Antibody recognition of a TRASH domain

The site on this TRASH domain-containing protein posed a mixed chemical problem. Prolines, valines, cysteines and a methionine offered a largely nonpolar surface, while glutamate and lysine lay close by. An antibody Fv had to cover the former while leaving the charges either paired or wet.

The target sequence was: MSAPRSTSSPKKRKGGENVATDPVCEMEVDPEEAPATTEYEGNTYYFCCPVCKEKFEKEPEKYVDY

The starting Fv was: VH: QVQLQESGPGLVKPSETLSLTCTVSGGSLTSVYYAWGWIRQPPGKGLEWIGSIYSSGTTFYNPSLKSRVTISVDTSKNQFSLKMNSMTAADTAVYYCARQRIFLDDDDHPRPISYIDYWGQGTLVTVSS VL: QSALTQPPSVSGAPGQRVAISCTGSSANIGAGNDVHWYQQLPRTAPKLLIYGNDERPSGVPDRFSGSQSGTSASLVITGLQPEDEADYFCQSQARGFKTTVFGTGTKVTVL

Computed backbone of the complex, before any changes:
Amino acid sequence: MSAPRSTSSPKKRKGGENVATDPVCEMEVDPEEAPATTEYEGNTYYFCCPVCKEKFEKEPEKYVDY
Amino acid sequence: QVQLQESGPGLVKPSETLSLTCTVSGGSLTSVYYAWGWIRQPPGKGLEWIGSIYSSGTTFYNPSLKSRVTISVDTSKNQFSLKMNSMTAADTAVYYCARQRIFLDDDDHPRPISYIDYWGQGTLVTVSS
Amino acid sequence: QSALTQPPSVSGAPGQRVAISCTGSSANIGAGNDVHWYQQLPRTAPKLLIYGNDERPSGVPDRFSGSQSGTSASLVITGLQPEDEADYFCQSQARGFKTTVFGTGTKVTVL
């Protein structure tokens, strides 16, 4: 089984803030204020809106890097 | 057909809290495709977004109002509400509730789109000095 | 949070073309967020006119059109009619996708 995507975290934060990327729309998302989240294969994914979460959950392999 | 109806007092005293409710008919508050918002318009002036709530319960507010605004949902009554503390004469406005539609516009490089597809009729709130 | 900038008013005679600008910044329109337009007839609630920069909902005449370039957008009304006399507001998202921002509004007057 492939390693979780968490090993490919964003490289560095301007201003020291943590930022995630919505895997569906590629918008930057603040993990503390994300409108939607899910767990997949041991990783937490953050979404800019619930519609992106729904699309991810239907085909999660489409949006994850290994 | 979706309809939105604001209800609440038309007159609020300075320093008190405004409490408004929006009743939604012909649609559901639990759909991921919609967010629910409040917008105000002082007489003769423009539109100012106050805040919105997603089906997840997550809220976002206009930064200039965030310290005194709370938006909430009651799914059992199909209503969402606005509370705004510390009202002043500058808060006199028509208050609208609104449905924001959210969808993705492109499968290859999807991007969310959010716009208001239904507005309530508006309710005038006057803050007496 | 700054509003999107619109001219306070524009005017035209019946049958003419008017254009309404909506100027934003890299924080909203320039971040790739779409622009939507609302028509507000006197003493009524606003109504969706254009969404997704250039899409017309069912029932909106094709004399209304929208466009977006860079950090700005435009609403064009051709064949101006007396019933087009209204206030027009643009809207986009800001702070990524978290907040909604409106334009300052434009009164269209039909001469």
């Amino acid at each position: 089984m492939s390693a979780p995507r968490s090993t490919s975290s964003p490289k560095k934060r301007k201003g020291g803030e943590n930022v995630a990327t919505d895997p569906v729309c590629e918008m930057e998302v603040d993990p503390e204020e994300a409108p939607a989240t899910t767990e997949y294969e041991g990783n937490t994914y953050y979404f800019c809106c619930p519609v992106c979460k729904e699309k991810f959950e239907k085909e999660p392999e489409k949006y994850v890097d290994y | 057909q979706v309809q939105l109806q604001e209800s609440g007092p038309g007159l609020v005293k300075p320093s008190e809290t405004l409490s408004l409710t929006c009743t939604v008919s012909g649609g559901s508050l639990t759909s991921v495709y919609y967010a629910w918002g409040w917008i105000r318009q002082p007489p003769g002036k423009g539109l100012e977004w106050i805040g919105s709530i997603y089906s997840s319960g997550t809220t976002f507010y206009n930064p200039s109002l965030k310290s005194r605004v709370t938006i909430s949902v009651d799914t059992s009554k199909n209503q969402f509400s606005l509370k705004m503390n510390s009202m002043t004469a500058a808060d006199t406005a028509v208050y609208y509730c609104a449905r924001q539609r959210i969808f993705l516009d492109d499968d290859d490089h999807p991007r969310p789109i959010s716009y208001i597809d239904y507005w309530g009729q508006g309710t005038l709130v006057t803050v007496s000095s | 949070q700054s509003a999107l900038t619109q001219p306070p008013s524009v005017s035209g005679a019946p049958g003419q073309r008017v254009a309404i600008s909506c100027t934003g910044s890299s924080a909203n329109i320039g971040a790739g967020n779409d622009v939507h337009w609302y028509q507000q007839l006197p003493r009524t609630a606003p109504k969706l006119l254009i969404y997704g920069n250039d899409e017309r909902p069912s029932g909106v005449p094709d004399r209304f059109s929208g466009s977006q370039s860079g950090t700005s957008a435009s609403l064009v009304i051709t064949g101006l009619q007396p019933e087009d006399e209204a206030d027009y507001f643009c809207q986009s998202q800001a702070r990524g996708f978290k907040t909604t921002v409106f334009g300052t509004g434009t009164k269209v007057t039909v001469l």

All structures and binding outcomes described here were predicted by computer, and none was measured. Residues are numbered sequentially along each chain, not by an antibody convention. Each trial made one or two swaps in the reference, the best design up to that point.

The first trial made the swap D107E in heavy CDR3, where Asp107 had no stable contact with the target. Predicted binding was unchanged, and the swap was not kept. The longer Glu107 formed a salt bridge with target Lys55, perhaps too exposed to water to be worth much.

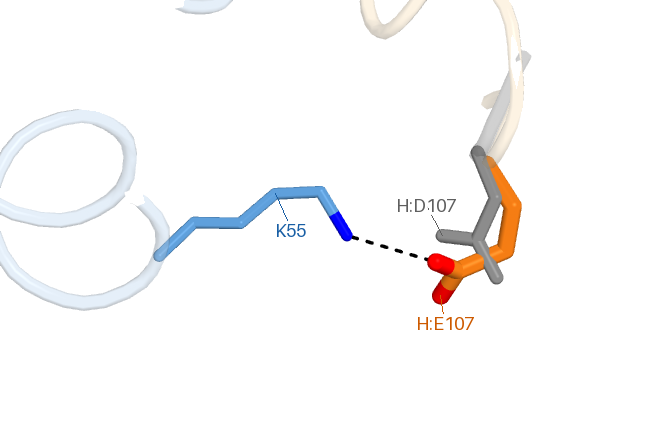
Heavy D107E is shown with the old side chain in gray, the new one in orange and target Lys55 in blue. These views use one predicted model apiece and draw its polar contacts as dashes; the text follows the consensus of the predictions, so the two can differ.

In light CDR3, F97Y added a hydroxyl to a ring that rested on target Met27. The variant ranked level with the reference, so Phe97 stayed. Its pose was too uncertain to show what the hydroxyl did.

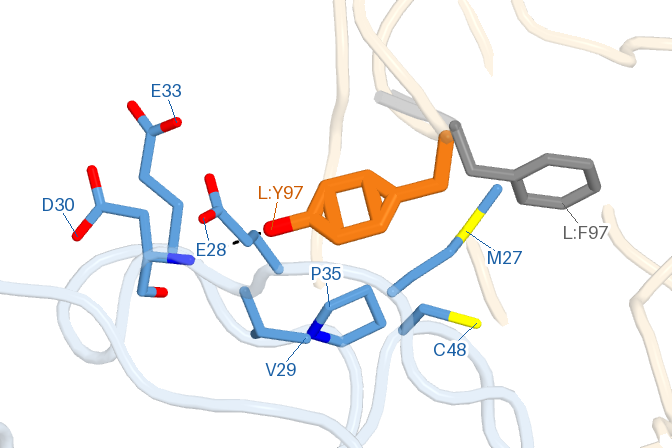
Light F97Y is shown with target residues including Met27, Glu33 and Cys48.

Heavy T58D replaced a CDR2 threonine that lay against target Pro35. It ranked worse and was dropped. No reliable pose emerged, but a carboxylate would plausibly be a poor neighbour for a proline ring, which cannot replace the water a charge gives up.

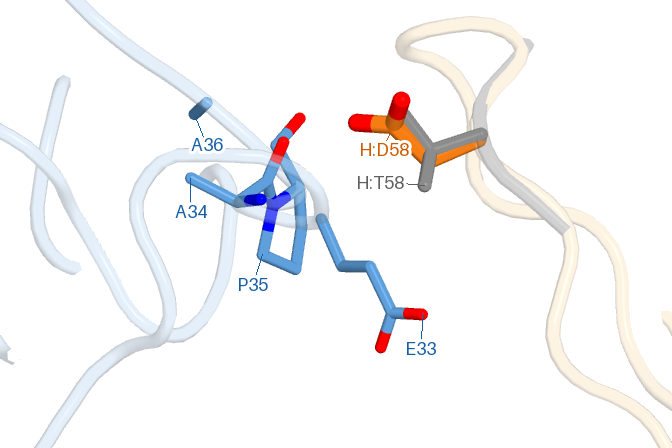
Heavy T58D is overlaid on the reference pose, near target Glu33, Ala34, Pro35 and Ala36.

Heavy P110G removed a CDR3 ring that touched target Val24. Predicted binding was unchanged, and the proline was retained. The variant could not be placed with confidence, though the result suggested that the ring was not essential.

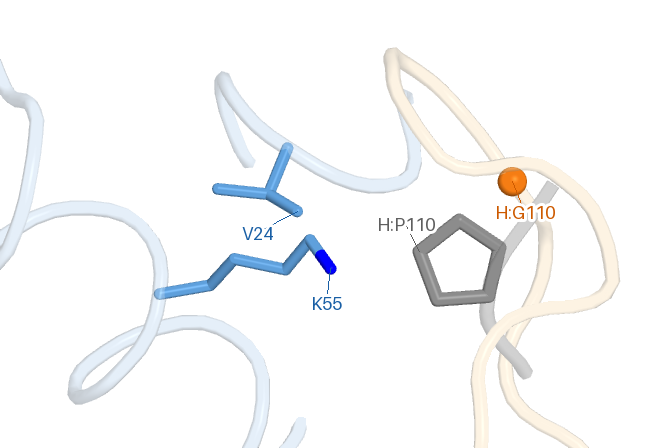
Heavy P110G is shown with target Val24 and Lys55.

Further along that loop, heavy P112Q altered a proline nestled against target Cys25, Met27 and Cys48. The variant was inferior by the score and was set aside. Its geometry was uncertain, but a flexible, polar amide probably suited this sulfur-rich patch less than a compact ring did.

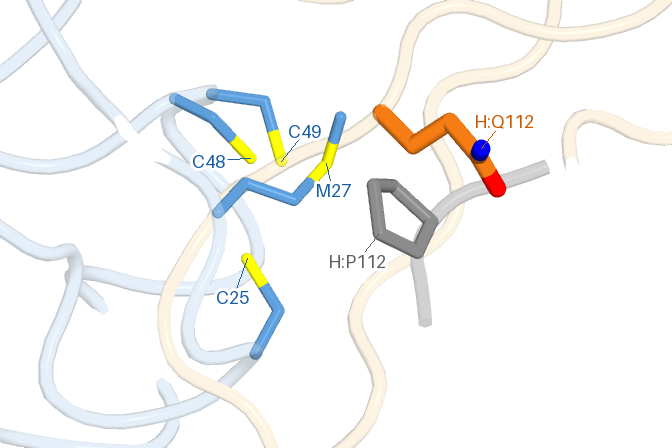
Heavy P112Q is overlaid on the reference pose, near target Cys25, Met27, Cys48 and Cys49.

Heavy H109K put lysine in place of a CDR3 histidine that only grazed target Glu26. It ranked about the same and was not adopted. Although the charges were complementary, there was no dependable pose to show whether they paired.

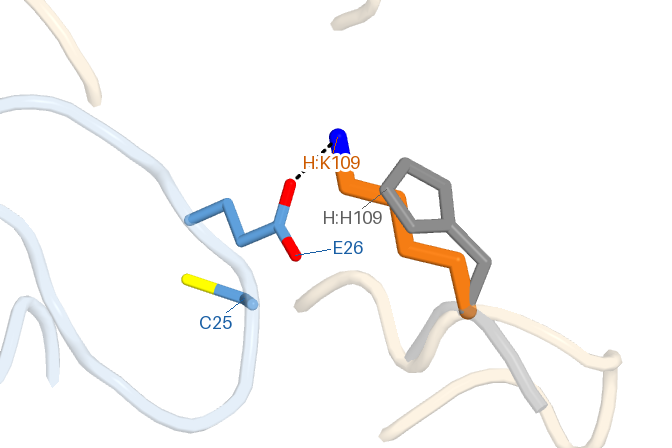
Heavy H109K is shown with target Cys25 and Glu26.

Heavy S56T added a methyl group to a CDR2 serine that hydrogen-bonded to the backbone of target Pro35. Predicted binding was improved, and the variant became the reference. Thr56 kept the hydrogen bond and also touched target Pro50, so it likely gained nonpolar contact at no polar cost.

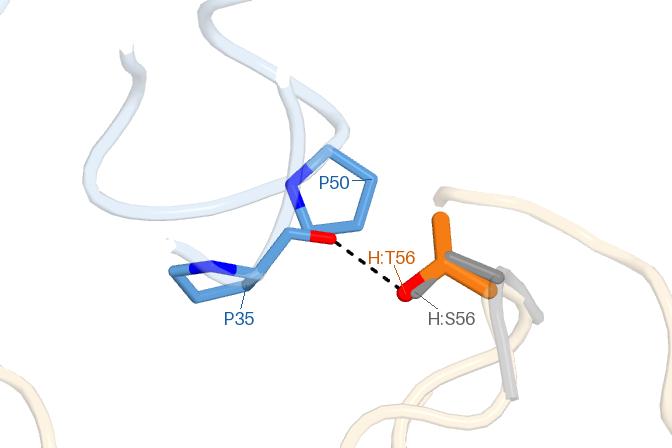
Heavy S56T is shown with target Pro35 and Pro50.

Heavy A35S added a hydroxyl to a CDR1 alanine with no persistent target contact. This design ranked better and was carried forward. Ser35 did not engage the target either, so the contacts left the gain unexplained.

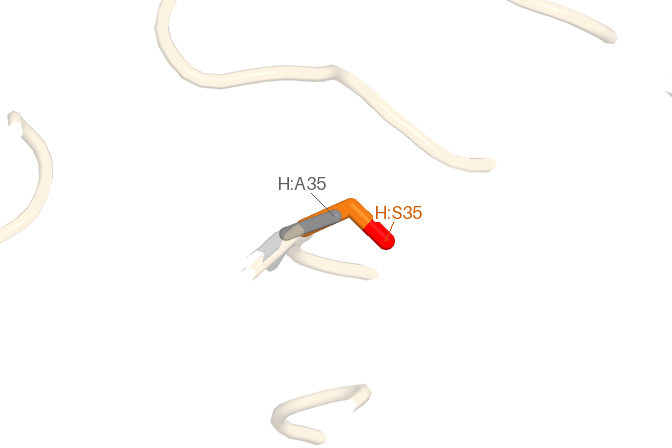
Heavy A35S is shown, with no target residue near enough to draw.

Heavy D107E was then tried on the updated reference, in which Asp107 formed a salt bridge with target Lys55. Predicted binding was again unchanged, and aspartate stayed. Glu107 merely brushed target Lys55 and Lys62. The bridge had now been gained once and lost once without effect, which suggested that it contributed little.

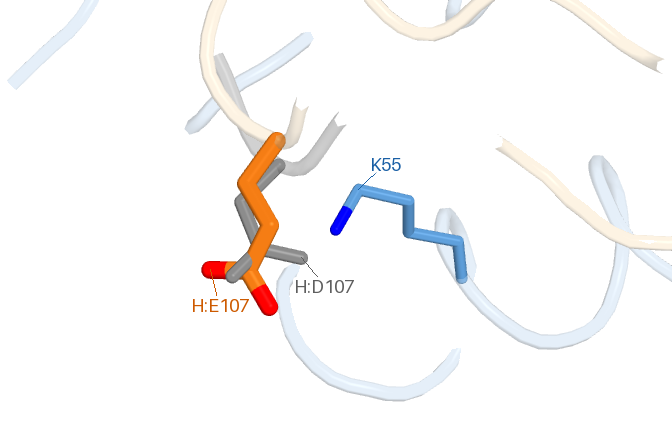
Heavy D107E is shown beside target Lys55.

Heavy P110L exchanged a proline that by now touched both target Val24 and Lys55. Predicted binding was greatly reduced, and the swap was discarded. Leu110 made only glancing contact with target Val24 and Cys25, and heavy Tyr33 lost its packing against target Glu54. Since glycine had been tolerated, the likelier cause was added bulk shifting the fit, rather than loss of the ring.

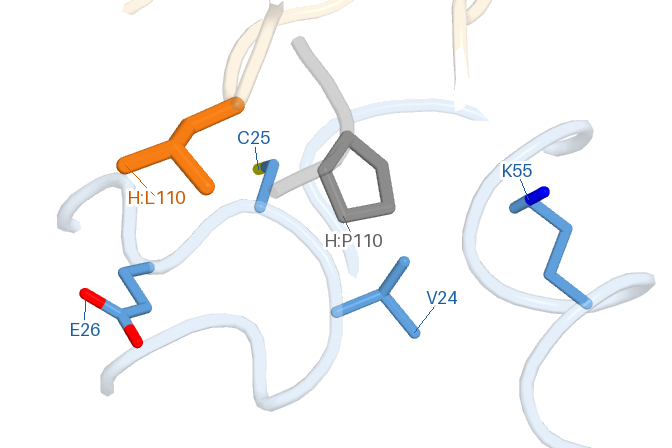
Heavy P110L is shown with target Val24, Cys25, Glu26 and Lys55.

In heavy CDR1, V32I lengthened a valine that leaned on target Pro50. The variant was superior by the score and took over as the reference. Ile32 reached target Pro50, Val51 and Glu54, apparently covering more of the helix while keeping valine's branch next to the backbone.

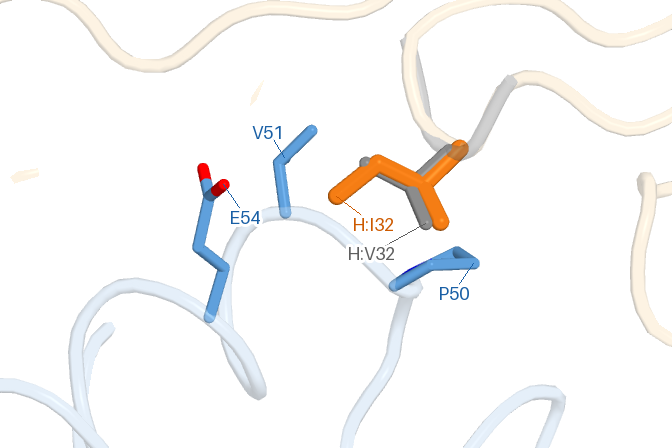
Heavy V32I is shown with target Pro50, Val51 and Glu54.

Heavy I32L next replaced that isoleucine, seated on target Pro50, Val51 and Glu54, with its isomer. It ranked worse, so Ile32 remained. Leu32 held only the Glu54 contact, although light Phe97 gained one with target Cys49. Moving the branch outward probably spoiled the fit against the helix, since the size was the same.

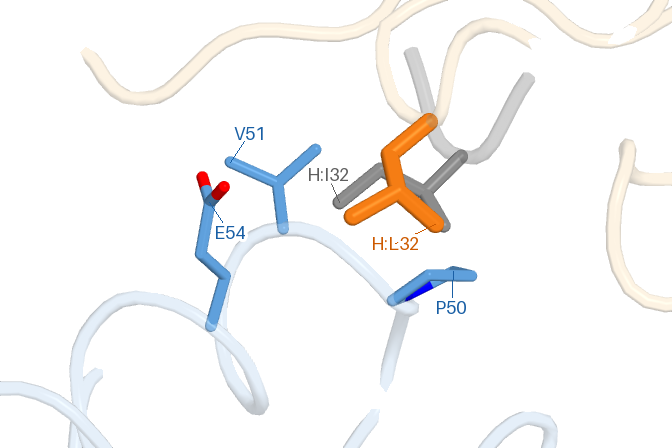
Heavy I32L is shown with target Pro50, Val51 and Glu54.

One trial combined heavy D108E and I116F, at CDR3 positions that had no steady hold on the target. The pair ranked far worse and was not kept. Neither new residue engaged the target, but heavy Tyr33 no longer packed against target Glu54. An indirect change in loop shape was possible, though the trial could not assign it to either swap.

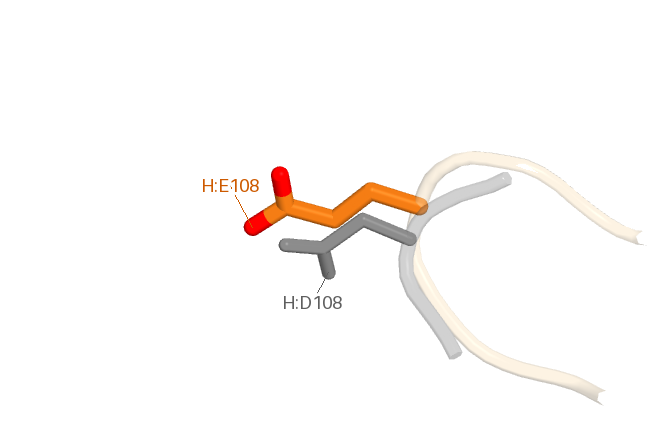
Heavy D108E is shown, with no target residue within drawing range.

Another combined heavy D105K and D108E, replacing two CDR3 aspartates that lacked lasting target contacts. Predicted binding was improved, and both swaps entered the reference. Neither new side chain settled on the target, while light Phe97 gained contact with target Cys49. Less negative charge may have altered this acidic loop, but neither swap was tested alone. Because both pairs included D108E, the preceding loss more probably involved I116F.

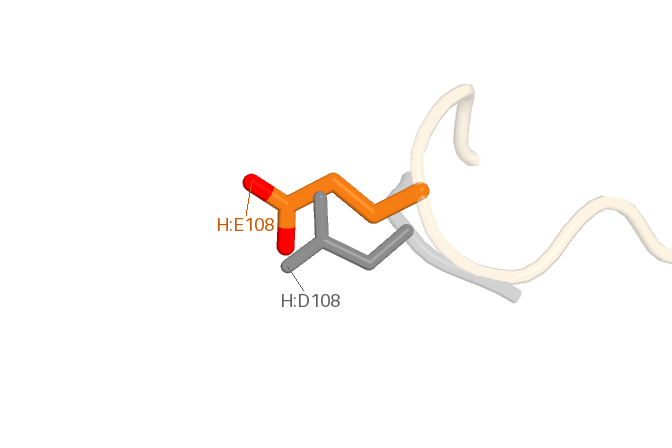
Heavy D108E is shown without target residues, none being close enough.

Heavy R101Y exchanged a CDR3 arginine, which made no consistent target contact, for a neutral aromatic residue. The ranking hardly moved, and the reference stood. Tyr101 likewise found no partner on the target, in keeping with a position outside the interface.

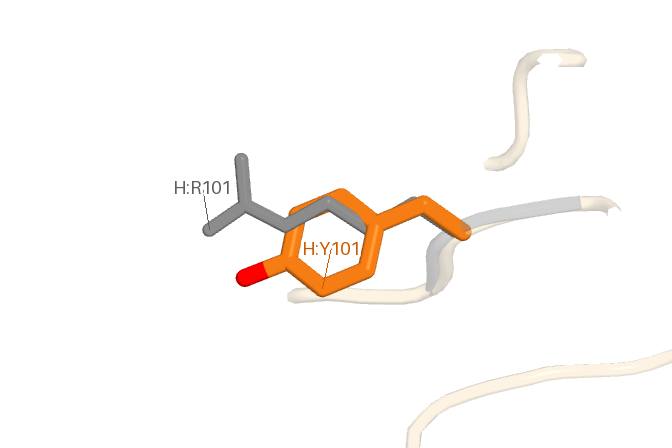
Heavy R101Y is shown, with no target residue close enough to include.

Heavy F60Y and I102D were made together. Phe60 in CDR2 had lain against target Glu33 and Pro35, and Ile102 in CDR3 against target Cys49 and Val51. The variant was far inferior by the score and was rejected. It gave no trustworthy pose. Placing a charge on a nonpolar patch was a plausible cause, but the tyrosine's share could not be separated.

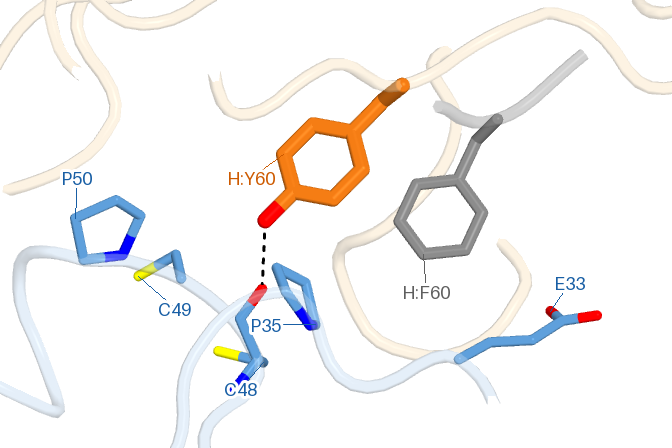
Heavy F60Y is shown with target Glu33, Pro35, Cys48, Cys49 and Pro50.

The best design overall carried heavy V32I, A35S, S56T, D105K and D108E. It ranked far better than the start, and its interface was predicted with moderate confidence.

Its sequence was: VH: QVQLQESGPGLVKPSETLSLTCTVSGGSLTSIYYSWGWIRQPPGKGLEWIGSIYSTGTTFYNPSLKSRVTISVDTSKNQFSLKMNSMTAADTAVYYCARQRIFLKDDEHPRPISYIDYWGQGTLVTVSS VL: QSALTQPPSVSGAPGQRVAISCTGSSANIGAGNDVHWYQQLPRTAPKLLIYGNDERPSGVPDRFSGSQSGTSASLVITGLQPEDEADYFCQSQARGFKTTVFGTGTKVTVL

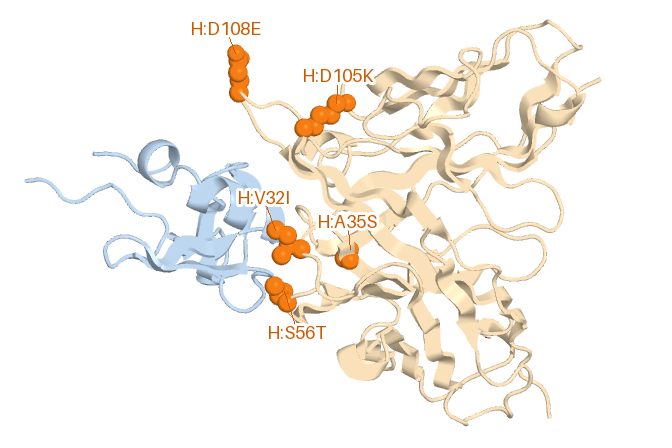
The final complex is shown with the target in pale blue, the binder in pale orange and the changed side chains as orange spheres.

The predictions favored closely fitted nonpolar side chains across most of this site. Heavy Ile102 and Leu104 covered the region around target Val51, while heavy Pro112 and light Phe97 shared target Met27 and Cys48. Heavy Tyr54, Thr58 and Phe60 gathered around target Pro35. Hydrogen bonds ran from heavy Thr56 to that proline's backbone and from heavy Tyr33 to target Glu54, and light Lys98 paired with target Glu33. Several of these positions were never varied, so their roles rested on modelled contacts alone.

Near target Pro50, the predictions preferred modestly larger, beta-branched residues, isoleucine at heavy 32 and threonine at heavy 56, although not all their added contacts persisted in the final model. They also favored heavy Ser35, and heavy Lys105 with Glu108, for reasons direct contacts did not reveal. They disfavored leucine at heavy 32 or 110, aspartate at heavy 58, glutamine at heavy 112, and the heavy pairs F60Y with I102D and D108E with I116F. They gave no clear reward for a salt bridge to target Lys55.